# Binding a charged surface on an intein

How does an antibody grip a surface where lysine, arginine and glutamate lie among polar amides and exposed hydrophobic side chains? Charged and polar groups give up water when buried, so they need suitable partners in return. Our example is a site of loops and strands on an intein from Cyclobacteriaceae.

Target sequence: MERAFDFNQNIPQQSKILDTPVQLQNQHLIIQNDLANQVIGEERQTYAAMMPEERKILLTKASNKAFKAKFKPIMLFVKQKNIKGDKSISLQEFFADHPDLSQENQVLKYSFDEKEGILEIHIL

Starting antibody Fv: VH: QITLKESGPTLVKPTQTLTLTCTFSGFPDIDNHPFDSWIRQPPGKALEWLALIDADGDTENNPSLKSRLTVTKDTSKNQVVLTMTNMDPVDTATYYCARRGDFDTLAYWGQGTLVTVSS VL: DIQMTQSPSSLSTSVGDRVTITCRASQGISFRLAWYQQKPGKAPKLLIYEISNLQSGVASRFSGSGSGTDFTFTISSLQPEDVATYFCQQDRTYHNTFGQGTKLEIK

The predicted pose of the binder on its target:
Amino acid sequence: MERAFDFNQNIPQQSKILDTPVQLQNQHLIIQNDLANQVIGEERQTYAAMMPEERKILLTKASNKAFKAKFKPIMLFVKQKNIKGDKSISLQEFFADHPDLSQENQVLKYSFDEKEGILEIHIL
Amino acid sequence: QITLKESGPTLVKPTQTLTLTCTFSGFPDIDNHPFDSWIRQPPGKALEWLALIDADGDTENNPSLKSRLTVTKDTSKNQVVLTMTNMDPVDTATYYCARRGDFDTLAYWGQGTLVTVSS
Amino acid sequence: DIQMTQSPSSLSTSVGDRVTITCRASQGISFRLAWYQQKPGKAPKLLIYEISNLQSGVASRFSGSGSGTDFTFTISSLQPEDVATYFCQQDRTYHNTFGQGTKLEIK
């Protein structure tokens, strides 16, 4: 069970490592492996509540039924960005629908509610 | 139109080094974080994964061949290059490049190039 | 390494017949199982990803099922254009491994 994405935790230090847990790069949300594992687990999809007026995106596991009931989220694909296991989620459709939000490459502020399993990400 | 094209020699002598280039075209401009793989298939035999390279240029090689394999990329040319040292007749195969699609499957393949290793 | 074992190695059957090919992994691979079709002289074509999901543009007569270590690929009604070799593949690890293939022919 620990083979496909877990074995990369032991990659030599020369490998590029994401220094900050949450970034926006080229209209993609980039989440460091450790944080992504807490929030999404091994899932290839995530529930996302897109809250453009509040300049927030909420993410959680696709199995979180309470979140689904409360926020009526969409399902976004989760791609692995690199062999270290960092994850990438396209926000291209989101930014196409909300061109007033900043698409500039940047580090994003976030908070993770461990009890509810919800990652809150702030968009400028 | 999305294409992957393998290029390089089709005949190599034993002990020589093989260099193959895969050129990607028609993929969207956006940073998609591709994982690109090299796979080979000896005539009439199973596919064998050789190596991959991620968007950051980090690589994984097949452990049974890893000392012989080097994979590099040139993003300015949309190319990934496989180098395989000390070729032997048992390395005769069709060599493919492939790119992962969604869900980490190999959705995009080149047409392949047959490399024959003989005197 | 995770070994993928296909059965049968070859199969000869008639147009309209149901075709079943099995694939067994040497250890659990979760949902990380794909099926490919390869016609002579051509690159493999992805048919099914994550056990049972049809790739875009693939005919609905193709299907997949299974879990854990045991997986099945089915063609519900064989067509002449389905003559090919079929491979399973695990992508649970970066050292992707393929089944040895099942050569499908029409009688």
């Amino acid at each position: 069970m620990e083979r496909a994405f877990d074995f990369n935790q032991n990659i030599p230090q020369q490998s590029k490592i994401l220094d900050t847990p949450v970034q926006l790069q080229n209209q993609h949300l980039i989440i460091q492996n450790d944080l992504a594992n807490q929030v999404i687990g091994e899932e290839r999809q995530t529930y996302a509540a897109m809250m453009p007026e509040e300049r927030k995106i909420l993410l959680t596991k696709a199995s979180n039924k309470a979140f689904k009931a409360k926020f009526k989220p969409i399902m976004l694909f989760v791609k692995q960005k690199n062999i270290k296991g960092d994850k990438s989620i396209s926000l291209q459709e989101f930014f196409a629908d909300h061109p007033d939000l900043s698409q500039e490459n940047q580090v994003l502020k976030y908070s993770f509610d461990e009890k509810e399993g919800i990652l809150e990400i702030h968009i400028l | 139109q999305i294409t992957l094209k393998e290029s390089g020699p089709t005949l190599v002598k034993p002990t020589q080094t093989l260099t193959l280039t895969c050129t990607f075209s028609g993929f969207p401009d956006i940073d998609n974080h591709p994982f690109d793989s090299w796979i080979r298939q000896p005539p009439g035999k199973a596919l064998e994964w050789l190596a991959l390279i991620d968007a950051d240029g980090d690589t994984e090689n097949n452990p049974s061949l890893k000392s012989r394999l080097t994979v590099t990329k040139d993003t300015s040319k949309n190319q990934v290059v496989l180098t395989m040292t000390n070729m032997d007749p048992v390395d005769t195969a069709t060599y493919y490049c492939a790119r992962r699609g969604d869900f980490d499957t190999l959705a995009y393949w080149g047409q392949g190039t047959l490399v024959t290793v003989s005197s | 390494d995770i070994q993928m074992t296909q059965s049968p190695s070859s199969l000869s059957t008639s147009v309209g017949d149901r075709v079943t090919i099995t694939c067994r992994a040497s250890q659990g691979i979760s949902f990380r199982l794909a099926w490919y079709q390869q016609k002579p002289g051509k690159a493999p074509k992805l048919l099914i990803y994550e056990i049972s999901n049809l790739q875009s543009g693939v005919a609905s007569r193709f299907s997949g099922s299974g879990s854990g270590t045991d997986f099945t690929f089915t063609i519900s009604s064989l067509q002449p254009e389905d003559v090919a070799t079929y491979f399973c593949q695990q992508d649970r690890t970066y050292h992707n491994t393929f089944g040895q293939g099942t050569k499908l022919e029409i009688k």

All structures and binding effects here are model predictions, and experiments might show otherwise. HC and LC mark the binder's heavy and light chains, and numbering is sequential along each chain. Each variant is built on the baseline, the best design so far, and its mutations carry forward only if it becomes the new baseline.

## The light-chain loops

Variant 1 carries LC p.Arg32Phe in CDR-L1, where the arginine lies against target Arg44 despite their like charges. The modeled complex suggests that binding is about unchanged from the baseline. The phenylalanine packs against target Glu42 and Arg44, but the binder shifts and loses salt bridges to target Lys79 and Lys84, which may offset any relief of repulsion.

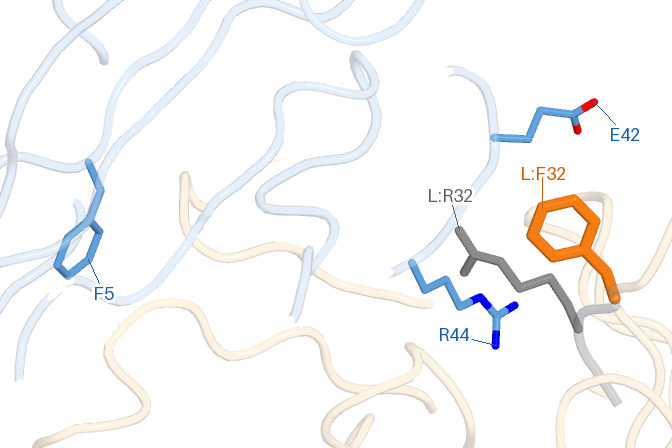
LC p.Arg32Phe near target Glu42 and Arg44, with the old side chain gray, the new one orange and target residues blue. Dashes in these pictures mark polar contacts in a single prediction; some don't hold up in repeat predictions, and the text doesn't count them.

Variant 2 pairs LC p.Asp91Glu with LC p.Tyr94Arg in CDR-L3. The aspartate grazes target Arg44, while the tyrosine rests on target Gln80 and Ile83 and hydrogen-bonds to the former. With these mutations, the binder is expected to bind less tightly. No reliable binding geometry emerges. Added positive charge may suit this lysine-rich region poorly, though either mutation could be responsible.

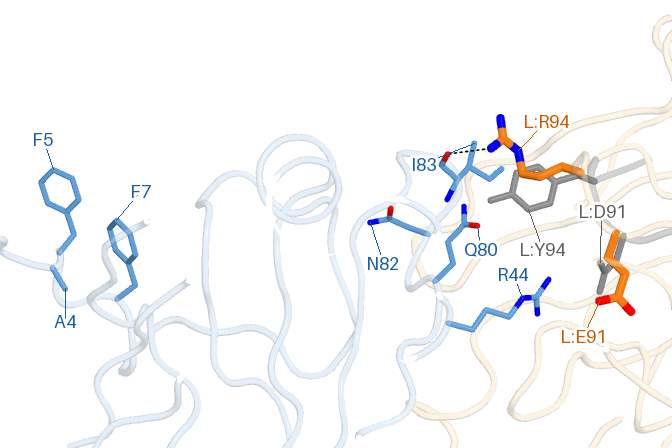
LC p.Tyr94Arg and LC p.Asp91Glu with target Arg44, Gln80 and Ile83.

## The heavy-chain loops and their neighbors

Variant 3 introduces HC p.Gly101Asn in CDR-H3, where the glycine only brushes target Lys79. By the model's reckoning, it is a stronger binder, and it becomes the baseline. The asparagine makes no lasting target contact, but neighboring HC Arg100 now packs against target Lys79, as does HC His33. Other contacts lapse. The benefit may be indirect, since replacing glycine restricts a loop's shapes.

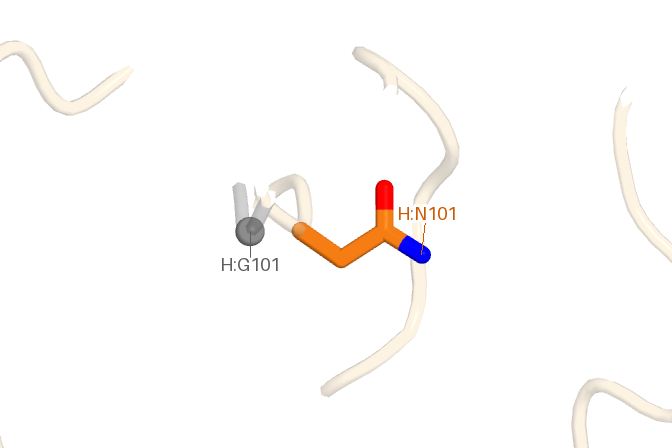
HC p.Gly101Asn, with no target residue close enough to draw.

Variant 4 combines HC p.His33Lys, p.Thr59Ile and p.Glu60Val. The CDR-H1 histidine contacts target Lys79 and Lys81 and hydrogen-bonds to target Ser88; the other two, in CDR-H2, skim target Ile83. Engineered into the baseline, the mutations are predicted to loosen binding. The new contacts are uncertain, but placing a lysine among lysines is one plausible cost.

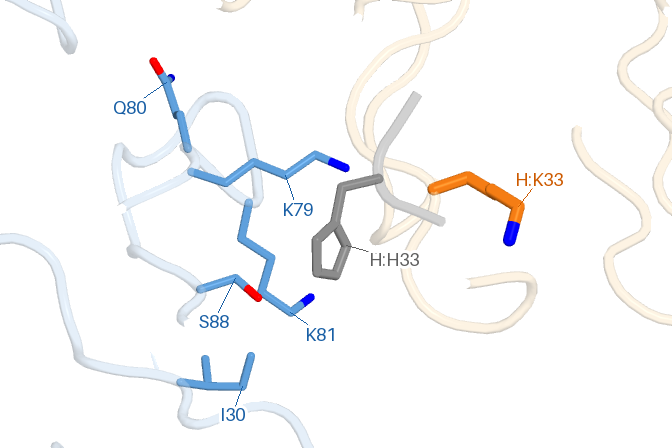
HC p.His33Lys with target Lys79, Lys81 and Ser88.

Variant 5 contains HC p.Arg100Trp, HC p.Asp104Trp and LC p.Arg32Gln. HC Arg100 hydrogen-bonds to the backbone of target Gln80. HC Asp104 forms salt bridges with target Arg3 and Arg44, both close to LC Arg32. Modeling suggests that these changes loosen binding. The binder cannot be placed with confidence, perhaps because bulky tryptophans cannot reproduce those polar interactions.

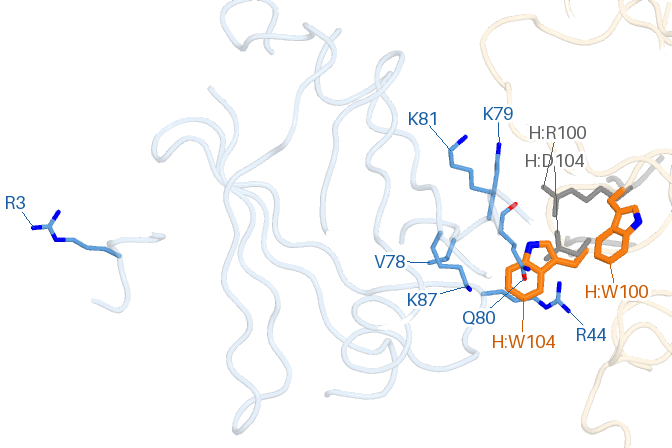
HC p.Asp104Trp and HC p.Arg100Trp with target Arg3, Arg44, Lys79 and Gln80.

Variant 6 joins HC p.Phe103His to LC p.Arg32Tyr. The phenylalanine lies against target Phe77, and the arginine sits near target Arg3 and Arg44. With this pair, the binder is expected to bind less tightly. The histidine keeps the ring contact and the tyrosine meets target Arg44. However, the binder moves, and HC His33 and Phe35 lose some packing, which may explain the decline.

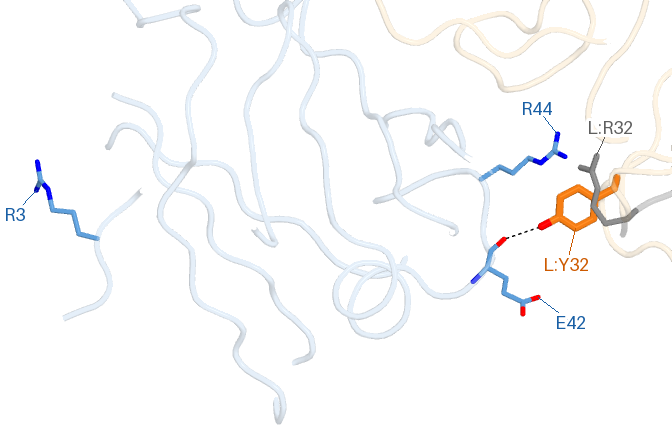
LC p.Arg32Tyr with target Arg3, Glu42 and Arg44.

Variant 7 carries HC p.Ile30Asn and HC p.Arg100Lys. The isoleucine scarcely reaches target Gln92, whereas the arginine engages target Lys79 and Gln80. The model rates it a weaker binder than the baseline. Neither new residue holds a steady contact. Lysine retains the charge, so arginine's reach and hydrogen bonding may matter, although that mutation is not isolated.

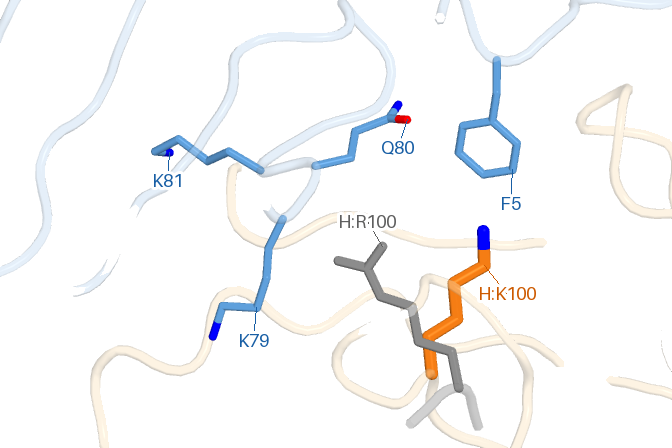
HC p.Arg100Lys with target Lys79, Gln80 and Lys81.

Variant 8 combines HC p.Phe35His, p.Glu60Thr and p.Asp104Trp. The phenylalanine lies along the target loop from Gln80 to Ile83, the glutamate grazes target Ile83, and the aspartate pairs with target Arg3 and Arg44. Built into the baseline, these mutations are predicted to loosen binding greatly. No dependable complex results. Lost salt bridges and poorer loop packing are both possible causes.

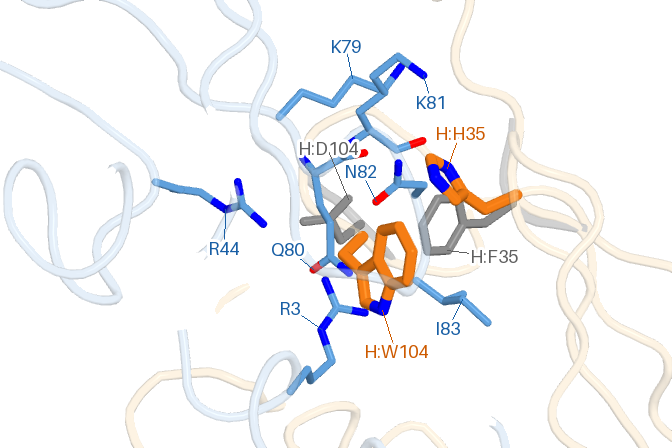
HC p.Phe35His and HC p.Asp104Trp laid onto the earlier design's pose, with target Arg3, Arg44, Gln80 and Ile83.

## Where both chains meet the target loops

Variant 9 makes the single mutation LC p.Tyr94Glu. The tyrosine touches target Arg3 and Ile83 and hydrogen-bonds to target Gln80. The modeled complex suggests looser binding than the baseline. Glutamate keeps the hydrogen bond but loses the packing, and the binder shifts, separating HC His33 from target Ser88. Bonding to target Gln80 alone is apparently not enough here.

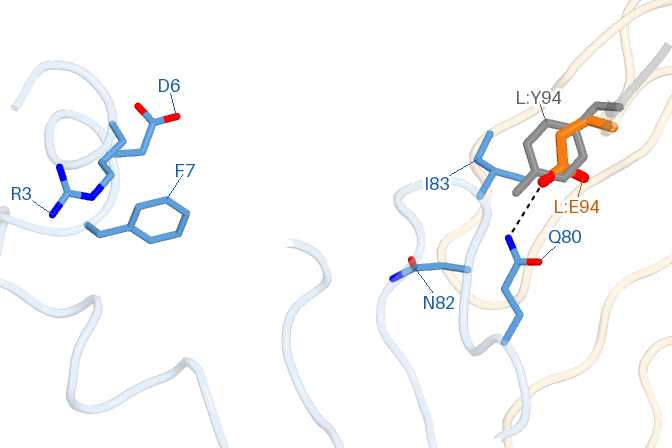
LC p.Tyr94Glu with target Arg3, Gln80 and Ile83.

Variant 10 takes LC p.Arg32Tyr alone, removing the positive charge near target Arg3 and Arg44. The binder is expected to bind far less tightly. Its placement is uncertain, so contacts cannot explain the loss. Phenylalanine here brings no predicted gain on the starting design either, so removing an apparent repulsion need not help.

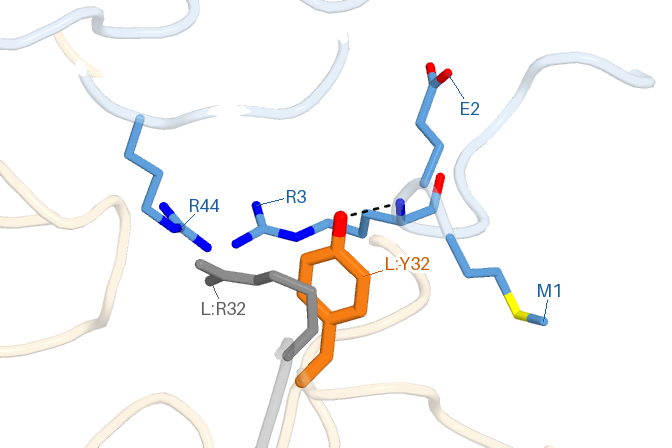
LC p.Arg32Tyr with target Glu2, Arg3 and Arg44.

Variant 11 pairs HC p.Phe103Ile with LC p.Glu50Gln, replacing a ring against target Phe77 and a CDR-L2 salt bridge to target Arg44. By the model's reckoning, it is a weaker binder. The new geometry is unresolved, and the loss could reflect the missing ring, the missing charge or both.

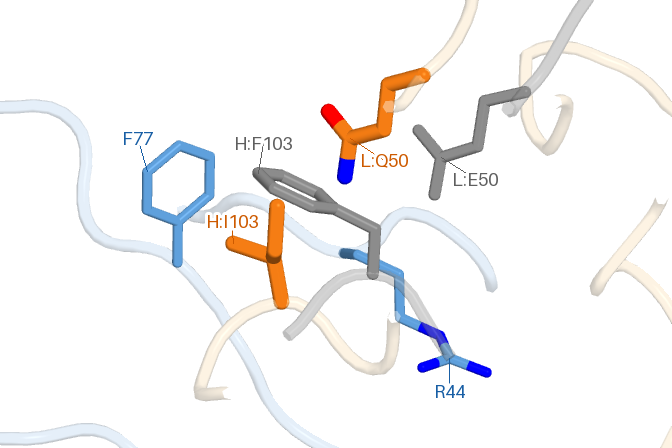
HC p.Phe103Ile and LC p.Glu50Gln with target Arg44 and Phe77.

Variant 12 combines HC p.Arg100Lys, HC p.Phe103His and LC p.Arg92Lys. The original HC residues contact target Phe77, Lys79 and Gln80, while LC Arg92 lightly touches target Glu2, Arg3 and Asp6. Introduced together, the mutations are predicted to loosen binding. No trustworthy arrangement emerges. As in variant 7, lysine may substitute poorly for HC Arg100.

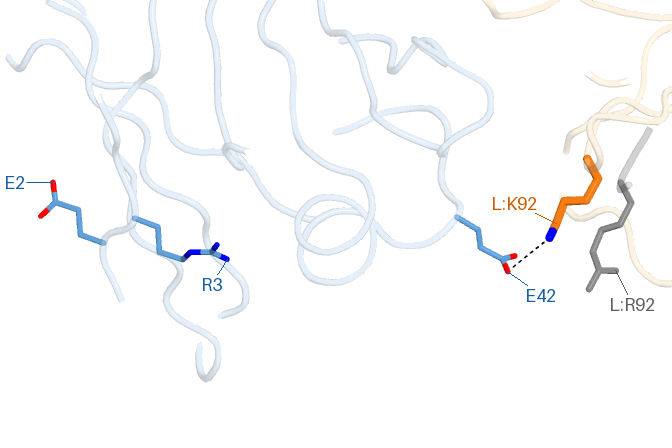
LC p.Arg92Lys with target Glu2, Arg3 and Glu42.

Variant 13 pairs HC p.Phe35Met with LC p.Tyr94Asn. Both original rings contact the target loop from Gln80 to Ile83. The modeled complex suggests tighter binding, and this variant becomes the baseline. In a shifted pose, methionine packs against target Gln80 and Asn82, while the new asparagine hydrogen-bonds to target Gln80 and the backbone of target Ile83. A neutral amide can both donate and accept hydrogen bonds, which may suit this loop better than glutamate or arginine. Flexible methionine may also help, and their contributions cannot be separated.

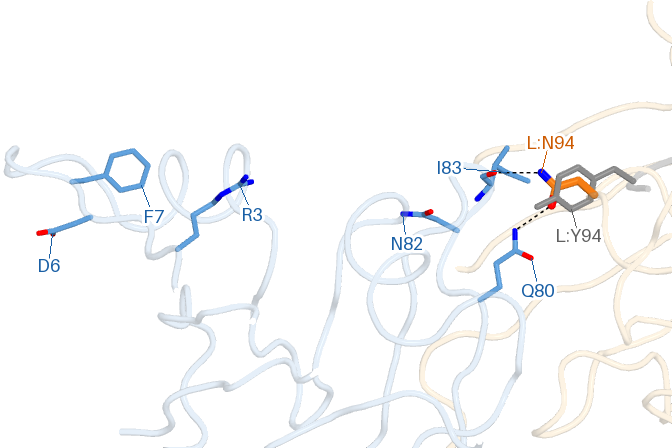
LC p.Tyr94Asn with target Gln80, Asn82 and Ile83.

## CDR-H3 and the CDR-H2 edge

Variant 14 carries HC p.Arg100Asn and HC p.Asp104Leu. The arginine now hydrogen-bonds to target Gln80, and the aspartate bonds to that residue's backbone while pairing with target Arg44. With both replaced, the binder is expected to bind far less tightly. New contacts cannot be assigned reliably. A shorter side chain and a nonpolar one probably dismantle this polar network.

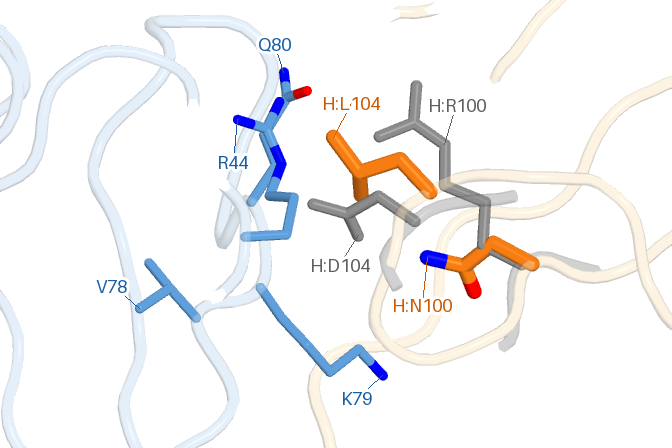
HC p.Asp104Leu and HC p.Arg100Asn laid onto the earlier design's pose, with target Arg44, Lys79 and Gln80.

Variant 15 combines HC p.Ala55Gly, p.Thr59Ser and p.Phe103His. The alanine has no stable contact, the threonine skims target Ile83, and the phenylalanine rests on target Phe77. The model rates it a stronger binder, making it the baseline. Contacts at these positions stay the same, but HC Asp102 gains a salt bridge to target Lys79, a possible source of the gain. The same histidine appears in variants 6 and 12, both predicted weaker, so its value may depend on context.

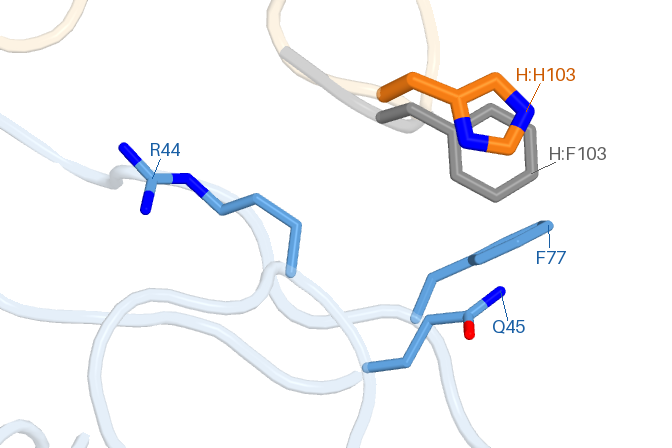
HC p.Phe103His with target Arg44, Gln45 and Phe77.

Variant 16 introduces HC p.Asp58Met, where the aspartate makes only glancing contact with target Ile83. Engineered into the baseline, the mutation is predicted to leave binding about the same, and it is not kept. Methionine makes equally little contact, suggesting that this position now contributes little.

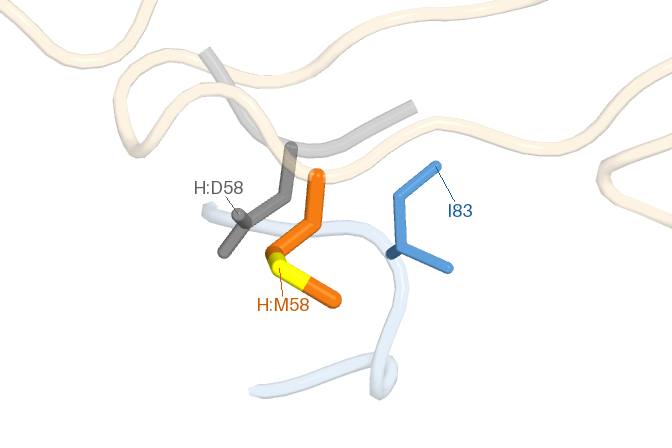
HC p.Asp58Met with target Ile83.

## The whole interface

The best design overall is variant 15: VH: QITLKESGPTLVKPTQTLTLTCTFSGFPDIDNHPMDSWIRQPPGKALEWLALIDGDGDSENNPSLKSRLTVTKDTSKNQVVLTMTNMDPVDTATYYCARRNDHDTLAYWGQGTLVTVSS VL: DIQMTQSPSSLSTSVGDRVTITCRASQGISFRLAWYQQKPGKAPKLLIYEISNLQSGVASRFSGSGSGTDFTFTISSLQPEDVATYFCQQDRTNHNTFGQGTKLEIK

It retains HC p.Phe35Met, p.Ala55Gly, p.Thr59Ser, p.Gly101Asn and p.Phe103His, together with LC p.Tyr94Asn. Its predicted binding is far better than that of the starting design, with moderate confidence in the modeled interface.

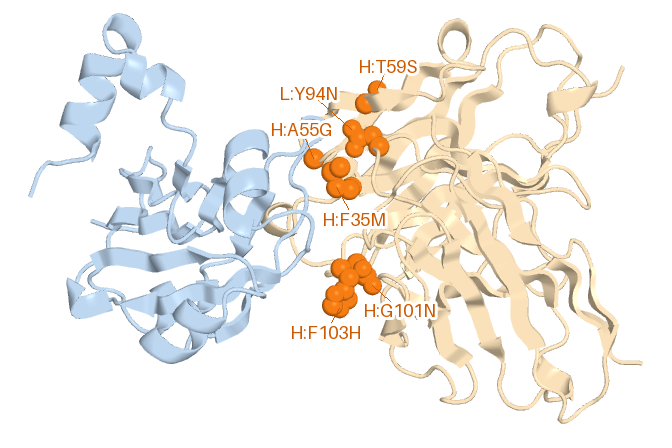
The final complex, with the target pale blue, the binder pale orange and side chains that differ from the start as orange spheres.

The predictions favor a binder that meets the target loop from Gln80 to Ile83 with both packing and hydrogen bonds. Nonpolar HC Met35 and Leu52 supply packing, while HC Asp54, HC Arg100 and LC Asn94 supply hydrogen bonds. Carboxylates at HC 56, 102 and 104 pair with target Lys81, Lys79 and Arg44 respectively, and LC Arg92 pairs with target Glu42. Also favored are an aromatic ring at HC 103 against target Phe77, histidine at HC 33 beside target Ser88, and asparagine over glycine at HC 101.

The predictions argue against tyrosine at LC 32 and a charged residue at LC 94. They also disfavor replacing HC Arg100 or making HC 104 hydrophobic, although that evidence comes only from combined mutations.